Designing a minibinder against a large polyvalent protein associated domain

The target is a bacterial large polyvalent protein associated domain-containing protein, and the sequence used here may be a single domain of it.

Target sequence: MEVKLTYKGMDSWSRPVYEDENGTLWKDVDPRKHREPDLCTSVYNAFDGEPDTNMKYMNKYEYAELVFIPERVTW

Its binding site consists mostly of loops, and the starting design is an 85-residue minibinder that meets them with its third and fourth helices.

Starting design: SRALRREFERALRQFDDPRIRRIIRDLLRRVEEAARRMPLEELLIFLEDEAFEAKFEAVAIARDKKHAARAFRELYQRAERVLSQ

On the target, the site takes in the region around Trp13, the loop containing Arg32, Lys33 and His34, and the final residue, Trp75. All structures and binding effects below are predictions rather than measurements, and they may be mistaken. Each candidate is made by mutating the reference, the best binder so far, and is then compared with it. Residues belong to the binder unless identified as the target's.

1. Ile45 rests against target His34, and Ala69 against target Trp13. Do p.Ile45Asn and p.Ala69Phe together leave affinity intact? Yes, predicted affinity is about the same, and the starting design remains the reference. Both new residues keep those partners. Glu48 gains a hydrogen bond to the backbone of target His34, while other positions lose contacts with target Met10, Trp13 and Asp48, so gains and losses may cancel.

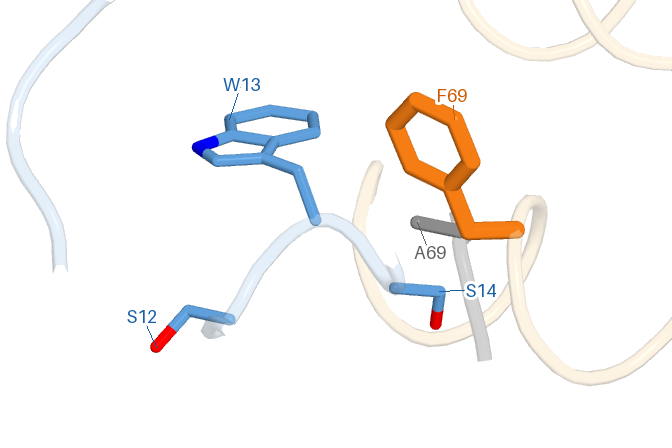
The p.Ala69Phe mutation beside target Ser12, Trp13 and Ser14, with the old side chain gray, the new one orange and target residues blue. These views use one predicted model apiece and draw its polar contacts as dashes; the text goes by what most predictions agree on, which may be fewer bonds.

2. Phe52 lies against target Pro31, Arg32 and Trp75, while Lys66 touches target Ser12 and forms a salt bridge with target Asp48. Would ordering p.Phe52Trp with p.Lys66Gln give you a better binder? Yes, it is predicted to be better, and both mutations carry forward. Trp52 adds target Asp30 to the old contacts, Gln66 trades the salt bridge for contact with target Trp13, and Lys55 leaves target Trp75. The larger ring plausibly covers the loop more fully, though either mutation could be responsible.

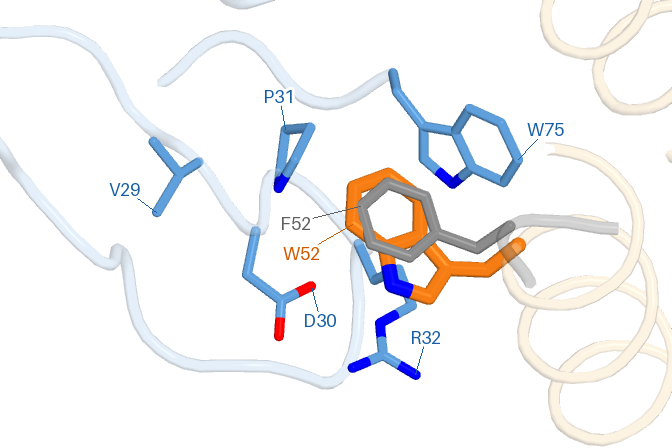
The p.Phe52Trp mutation with target Val29 to Arg32 and Trp75.

3. Phe56, in helix 3, makes no lasting contact with the target. What happens to binding in the p.Phe56Asn variant? Predicted binding goes up, and this candidate becomes the reference. Asn56 has no steady partner either, but Lys55 returns to target Trp75. The benefit may be indirect, with a smaller side chain letting its neighbours settle.

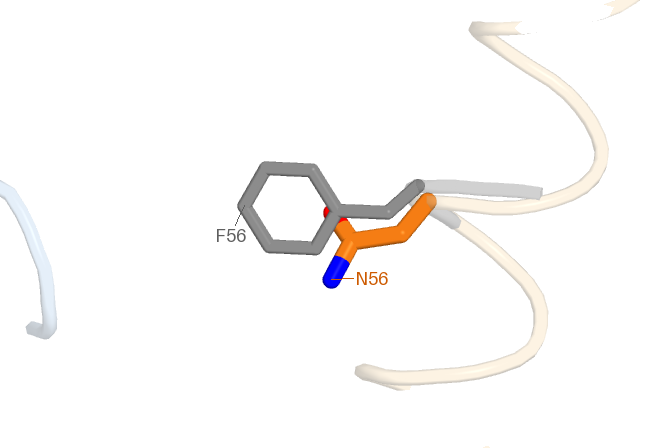
The p.Phe56Asn mutation, with no target residue near enough to be drawn.

4. Ala51 sits against target Trp75, and Gln77 hydrogen-bonds to that residue's backbone. Would you expect p.Ala51Trp with p.Gln77Tyr to help the binder engage? No, the pair is predicted to hinder engagement severely, and is dropped. No reliable bound arrangement emerges. A bulky ring at 51 may crowd target Trp75, or the glutamine's hydrogen bond may be missed.

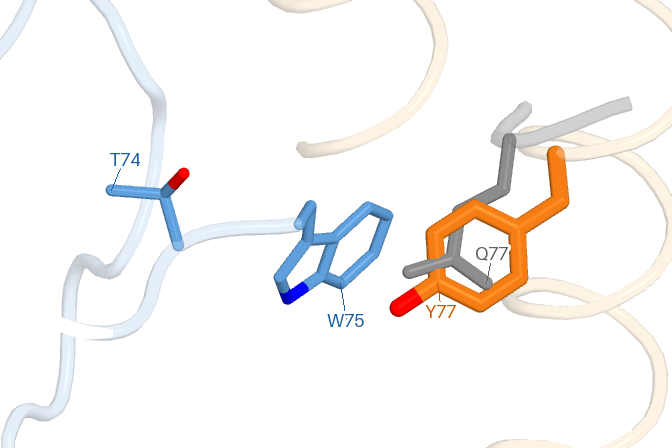
The p.Gln77Tyr mutation beside target Thr74 and Trp75.

5. Trp52 contacts target Asp30, Pro31, Arg32 and Trp75. Does p.Trp52Tyr leave affinity intact? No, computed affinity drops sharply, so tryptophan stays. Tyr52 hydrogen-bonds to the backbone of target Val29 but loses target Asp30, while Val59 gains contact with target Trp13. The new bond apparently cannot make up for the broad surface of tryptophan's indole ring.

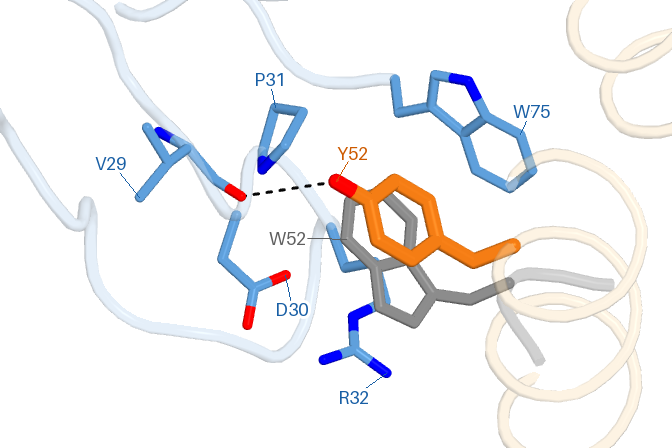
The p.Trp52Tyr mutation with target Val29 to Arg32 and Trp75.

6. Val59 only grazes target Trp13, while Lys65 leans on it. Would ordering p.Val59Leu with p.Lys65Pro give you a better binder? Yes, the prediction is a better binder, which becomes the reference. Leu59, Pro65 and Ala69 now all meet target Trp13. Leucine's longer reach may close a gap, and proline may steady the beginning of helix 4, but this candidate cannot separate their effects.

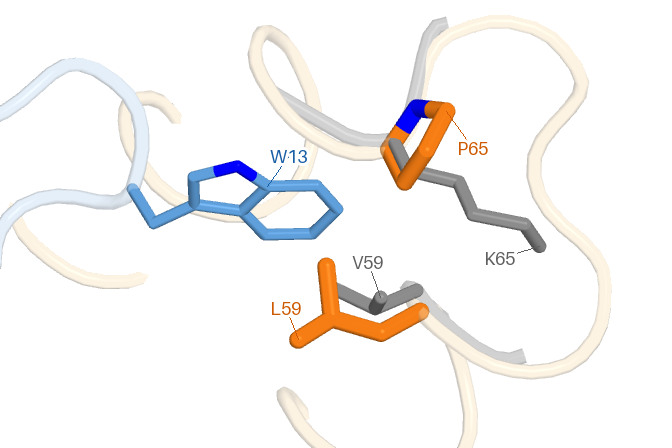
The p.Val59Leu and p.Lys65Pro mutations around target Trp13.

7. Glu48 touches target Arg32, Lys33 and Trp75, with hydrogen bonds to target His34 and the target's Lys33 backbone; Leu59 meets target Trp13. What happens to binding with p.Glu48Asp and p.Leu59Arg? It is predicted to go down, and neither is kept. Asp48 hydrogen-bonds to target Trp75 and the backbone of target Lys33 and His34, and Gln77 settles against target Trp75. Arg59 still touches target Trp13, although Ala69 no longer does, and lies near target Arg15. Repulsion between the arginines may contribute, as may the shorter acid at 48.

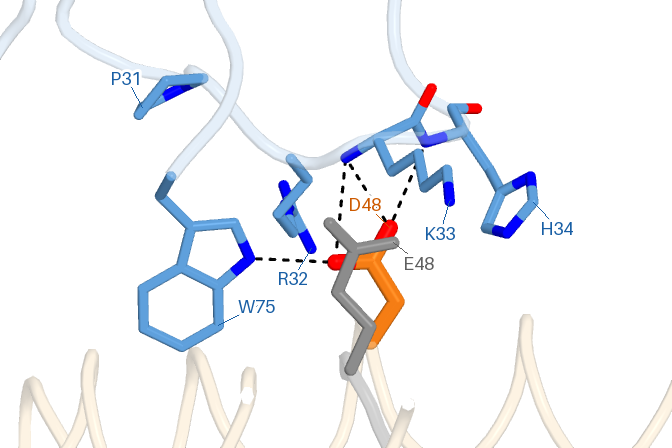
The p.Glu48Asp mutation with target Pro31 to His34 and Trp75.

8. Tyr76, in helix 4, flanks target Trp75. Would you expect p.Tyr76Phe to help the binder engage? No, modelled engagement seems unaffected, and the reference stands. Phe76 makes the same contact, suggesting that the hydroxyl adds little.

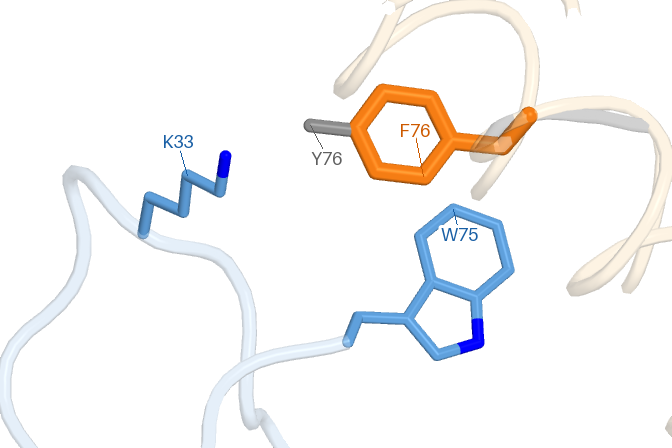
The p.Tyr76Phe mutation beside target Lys33 and Trp75.

9. Ile45 touches target His34, and Trp52 now spans target Val29 to Arg32 as well as target Trp75. Do p.Ile45Arg and p.Trp52Phe leave affinity intact? No, predicted affinity drops, and both are set aside. Arg45 keeps its partner, but Phe52 falls short of target Val29. Reduced loop coverage is a plausible cause, though a positive charge near this basic loop could also cost something.

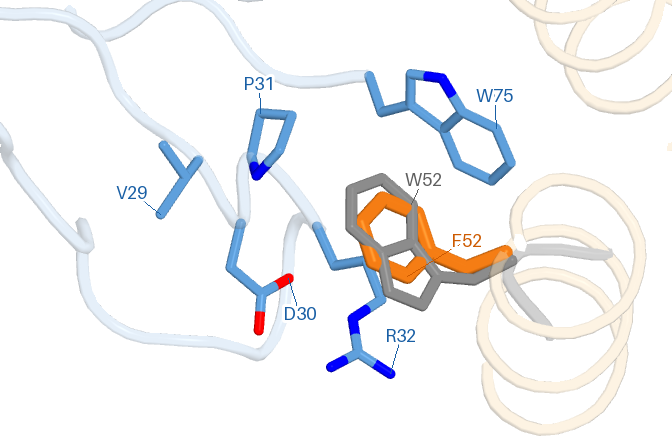
The p.Trp52Phe mutation with target Val29 to Arg32 and Trp75.

10. Gln66 lies against target Ser12 and Trp13. Would ordering p.Gln66Phe give you a better binder? No, an equivalent one is predicted, so glutamine stays. Phe66 touches the same residues, and its aromatic ring seems to offer no advantage here.

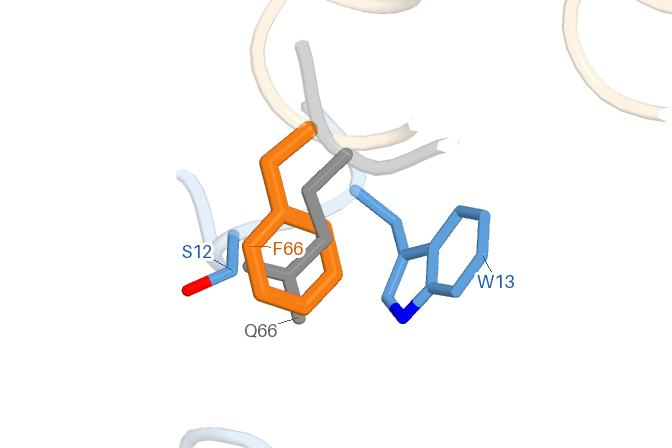
The p.Gln66Phe mutation beside target Ser12 and Trp13.

11. Trp52 bridges target Trp75 and the target's loop from Val29 to Arg32. What happens to binding in the p.Trp52Leu variant? It is expected to fall steeply, and the mutation is discarded. The binder cannot be placed on the target with confidence, so its contacts are unknown. A smaller, branched side chain probably cannot stand in for the wide, flat indole.

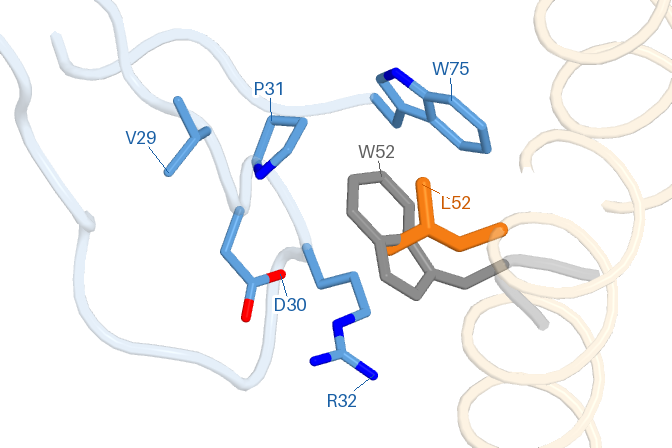
The p.Trp52Leu mutation with target Val29 to Arg32 and Trp75.

12. Trp52 covers that same patch, and Gln66 touches target Ser12 and Trp13. Would you expect p.Trp52Phe with p.Gln66Lys, restoring both starting residues, to help engagement? No, they are predicted to hinder it, and the reference holds. Lys66 keeps the glutamine's partners, whereas Phe52 loses target Val29 and Asp30. This points toward the smaller ring without isolating it.

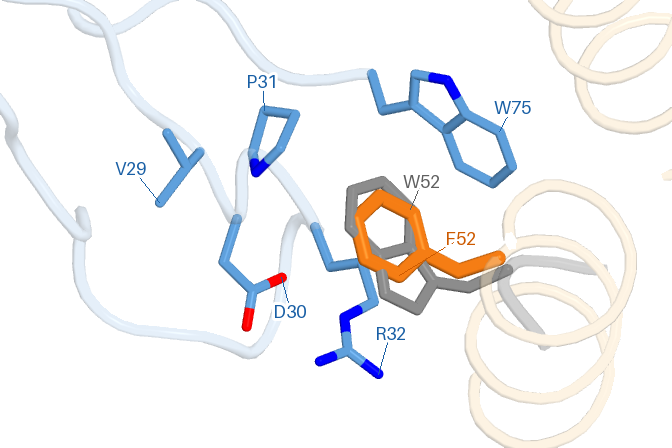
The p.Trp52Phe mutation beside target Val29, Asp30, Pro31, Arg32 and Trp75.

13. Asp49 forms a salt bridge with target Arg32 and a hydrogen bond with target His34. Does p.Asp49Lys leave affinity intact? No, modelled affinity drops a long way, and aspartate is retained. Lys49 finds no stable partner. The likely reason is that reversing the charge removes both interactions and presents a positive group to a basic loop.

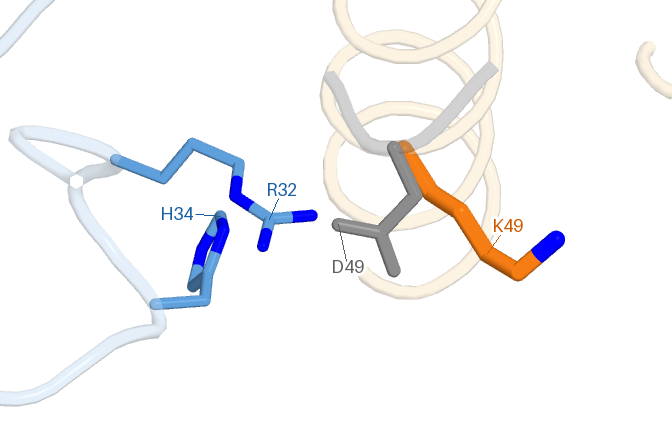
The p.Asp49Lys mutation with target Arg32 and His34.

14. Ile23, in helix 2, has no regular contact with the target, while Asp49 holds target Arg32 and His34. Would ordering p.Ile23Phe with p.Asp49Arg give you a better binder? No, a much worse one is predicted, and neither carries forward. Phe23 also lacks a target partner, Arg49 merely brushes target Arg32, and Glu48 loses its packing against target Lys33. The resemblance to candidate 13 implicates charge reversal, although an effect of Phe23 on the fold remains possible.

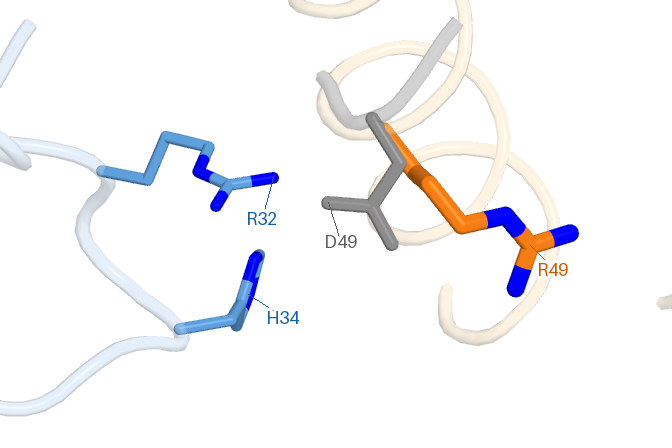
The p.Asp49Arg mutation with target Arg32 and His34.

15. Ala51 touches target Trp75, whose backbone hydrogen-bonds with Gln77. What happens to binding with p.Ala51Gly and p.Gln77Ala? Computed binding goes down greatly, leaving the reference unchanged. Gly51 scarcely reaches target Trp75, and Ala77 makes no steady contact. Either loss could matter, and glycine may also loosen helix 3.

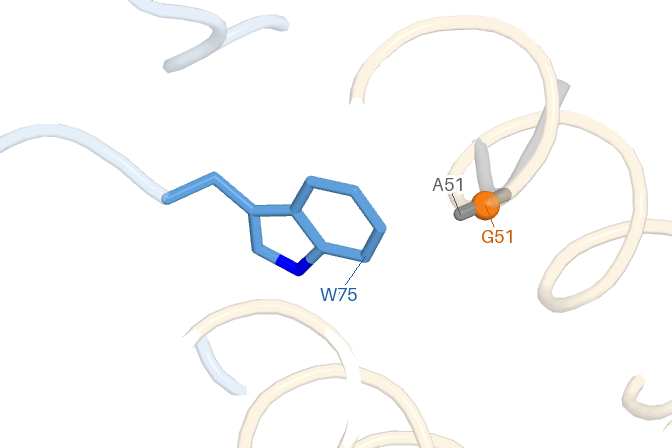
The p.Ala51Gly mutation beside target Trp75.

16. Ile45 meets target His34, and Gln66 meets target Ser12 and Trp13. Would you expect p.Ile45Gln with p.Gln66Ile to help the binder engage? No, predicted engagement is much the same, so neither is adopted. Both positions keep their partners, and Arg73 gains a hydrogen bond to the backbone of target Trp75. Positions 45 and 66 appear to accept polar and nonpolar side chains alike.

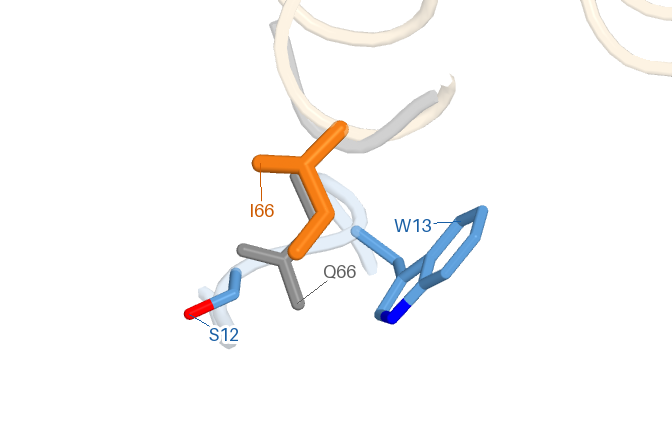
The p.Gln66Ile mutation beside target Ser12 and Trp13.

17. Ile45 rests on target His34, and Lys55 on target Trp75. Do p.Ile45Leu and p.Lys55Phe leave affinity intact? No, predicted affinity falls heavily, and the pair is dropped. Both keep their contacts and Phe55 adds target Ser14, but Leu59 loses target Trp13. Since position 45 seems tolerant, the likelier explanation is that the rigid ring at 55 disturbs neighbouring packing.

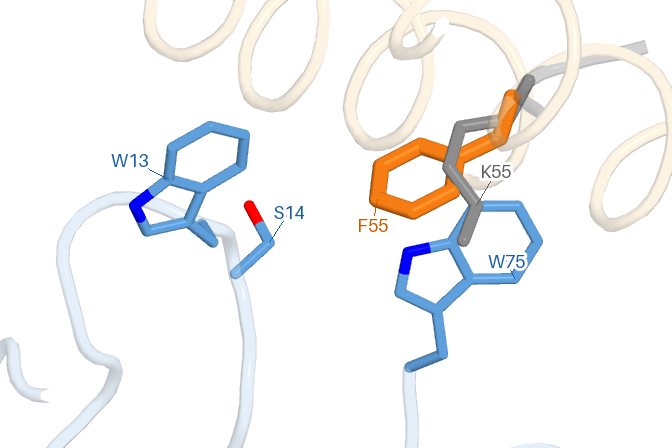
The p.Lys55Phe mutation with target Trp13, Ser14 and Trp75.

18. Ile45 contacts target His34, and Leu59 contacts target Trp13. Would ordering p.Ile45Asn with p.Leu59Val give you a better binder? No, it is predicted to be worse, and the reference stays. The new residues retain those partners, but Ala69 parts from target Trp13. Asn45 also appears in the neutral candidate 1, so suspicion falls on the shorter valine.

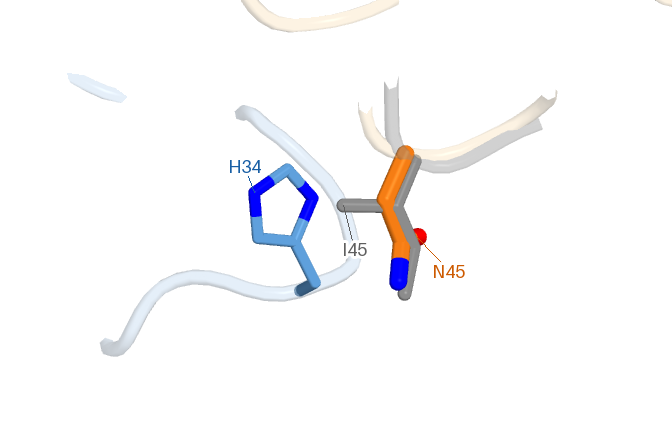
The p.Ile45Asn mutation beside target His34.

The best design overall is candidate 6, which carries p.Phe52Trp, p.Phe56Asn, p.Val59Leu, p.Lys65Pro and p.Lys66Gln. It is predicted to bind far better than the starting design, and its interface is modelled with confidence.

Final design: SRALRREFERALRQFDDPRIRRIIRDLLRRVEEAARRMPLEELLIFLEDEAWEAKNEALAIARDPQHAARAFRELYQRAERVLSQ

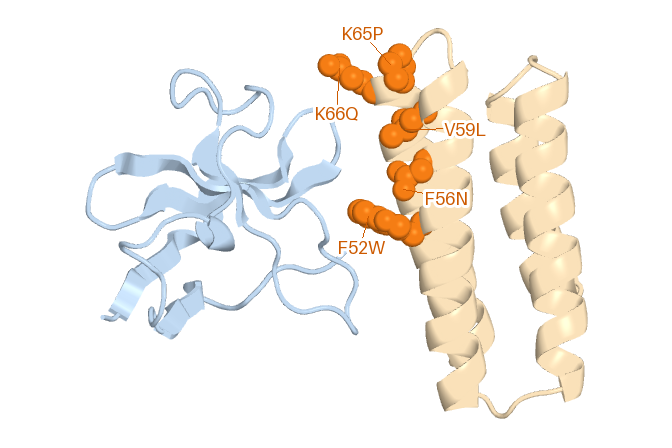
The whole final complex, with the target pale blue, the binder pale orange and side chains that differ from the start as orange spheres.

Along the target's loop from Val29 to His34, the predictions favor a broad aromatic ring and negative charge. The clearest preferences are tryptophan at binder position 52 and aspartate at 49, facing target Arg32 and His34. Glu48 adds hydrogen bonds and Glu80 pairs with target Lys33, though neither is tested alone.

Around target Trp75, they favor keeping the small Ala51, the flexible Lys55 and the hydrogen-bonding Gln77, with either tyrosine or phenylalanine at 76. Around target Trp13, they favor the nonpolar Leu59 together with Pro65. Apart from position 76, these preferences rest on paired mutations. Asparagine is preferred to phenylalanine at 56 despite making no steady contact, while 45 and 66 allow some variety.

The predictions argue most firmly against a positive charge at 49 or a smaller side chain at 52. More tentatively, they suggest avoiding tryptophan or glycine at 51, phenylalanine at 55, arginine or valine at 59, and the loss of glutamine at 77.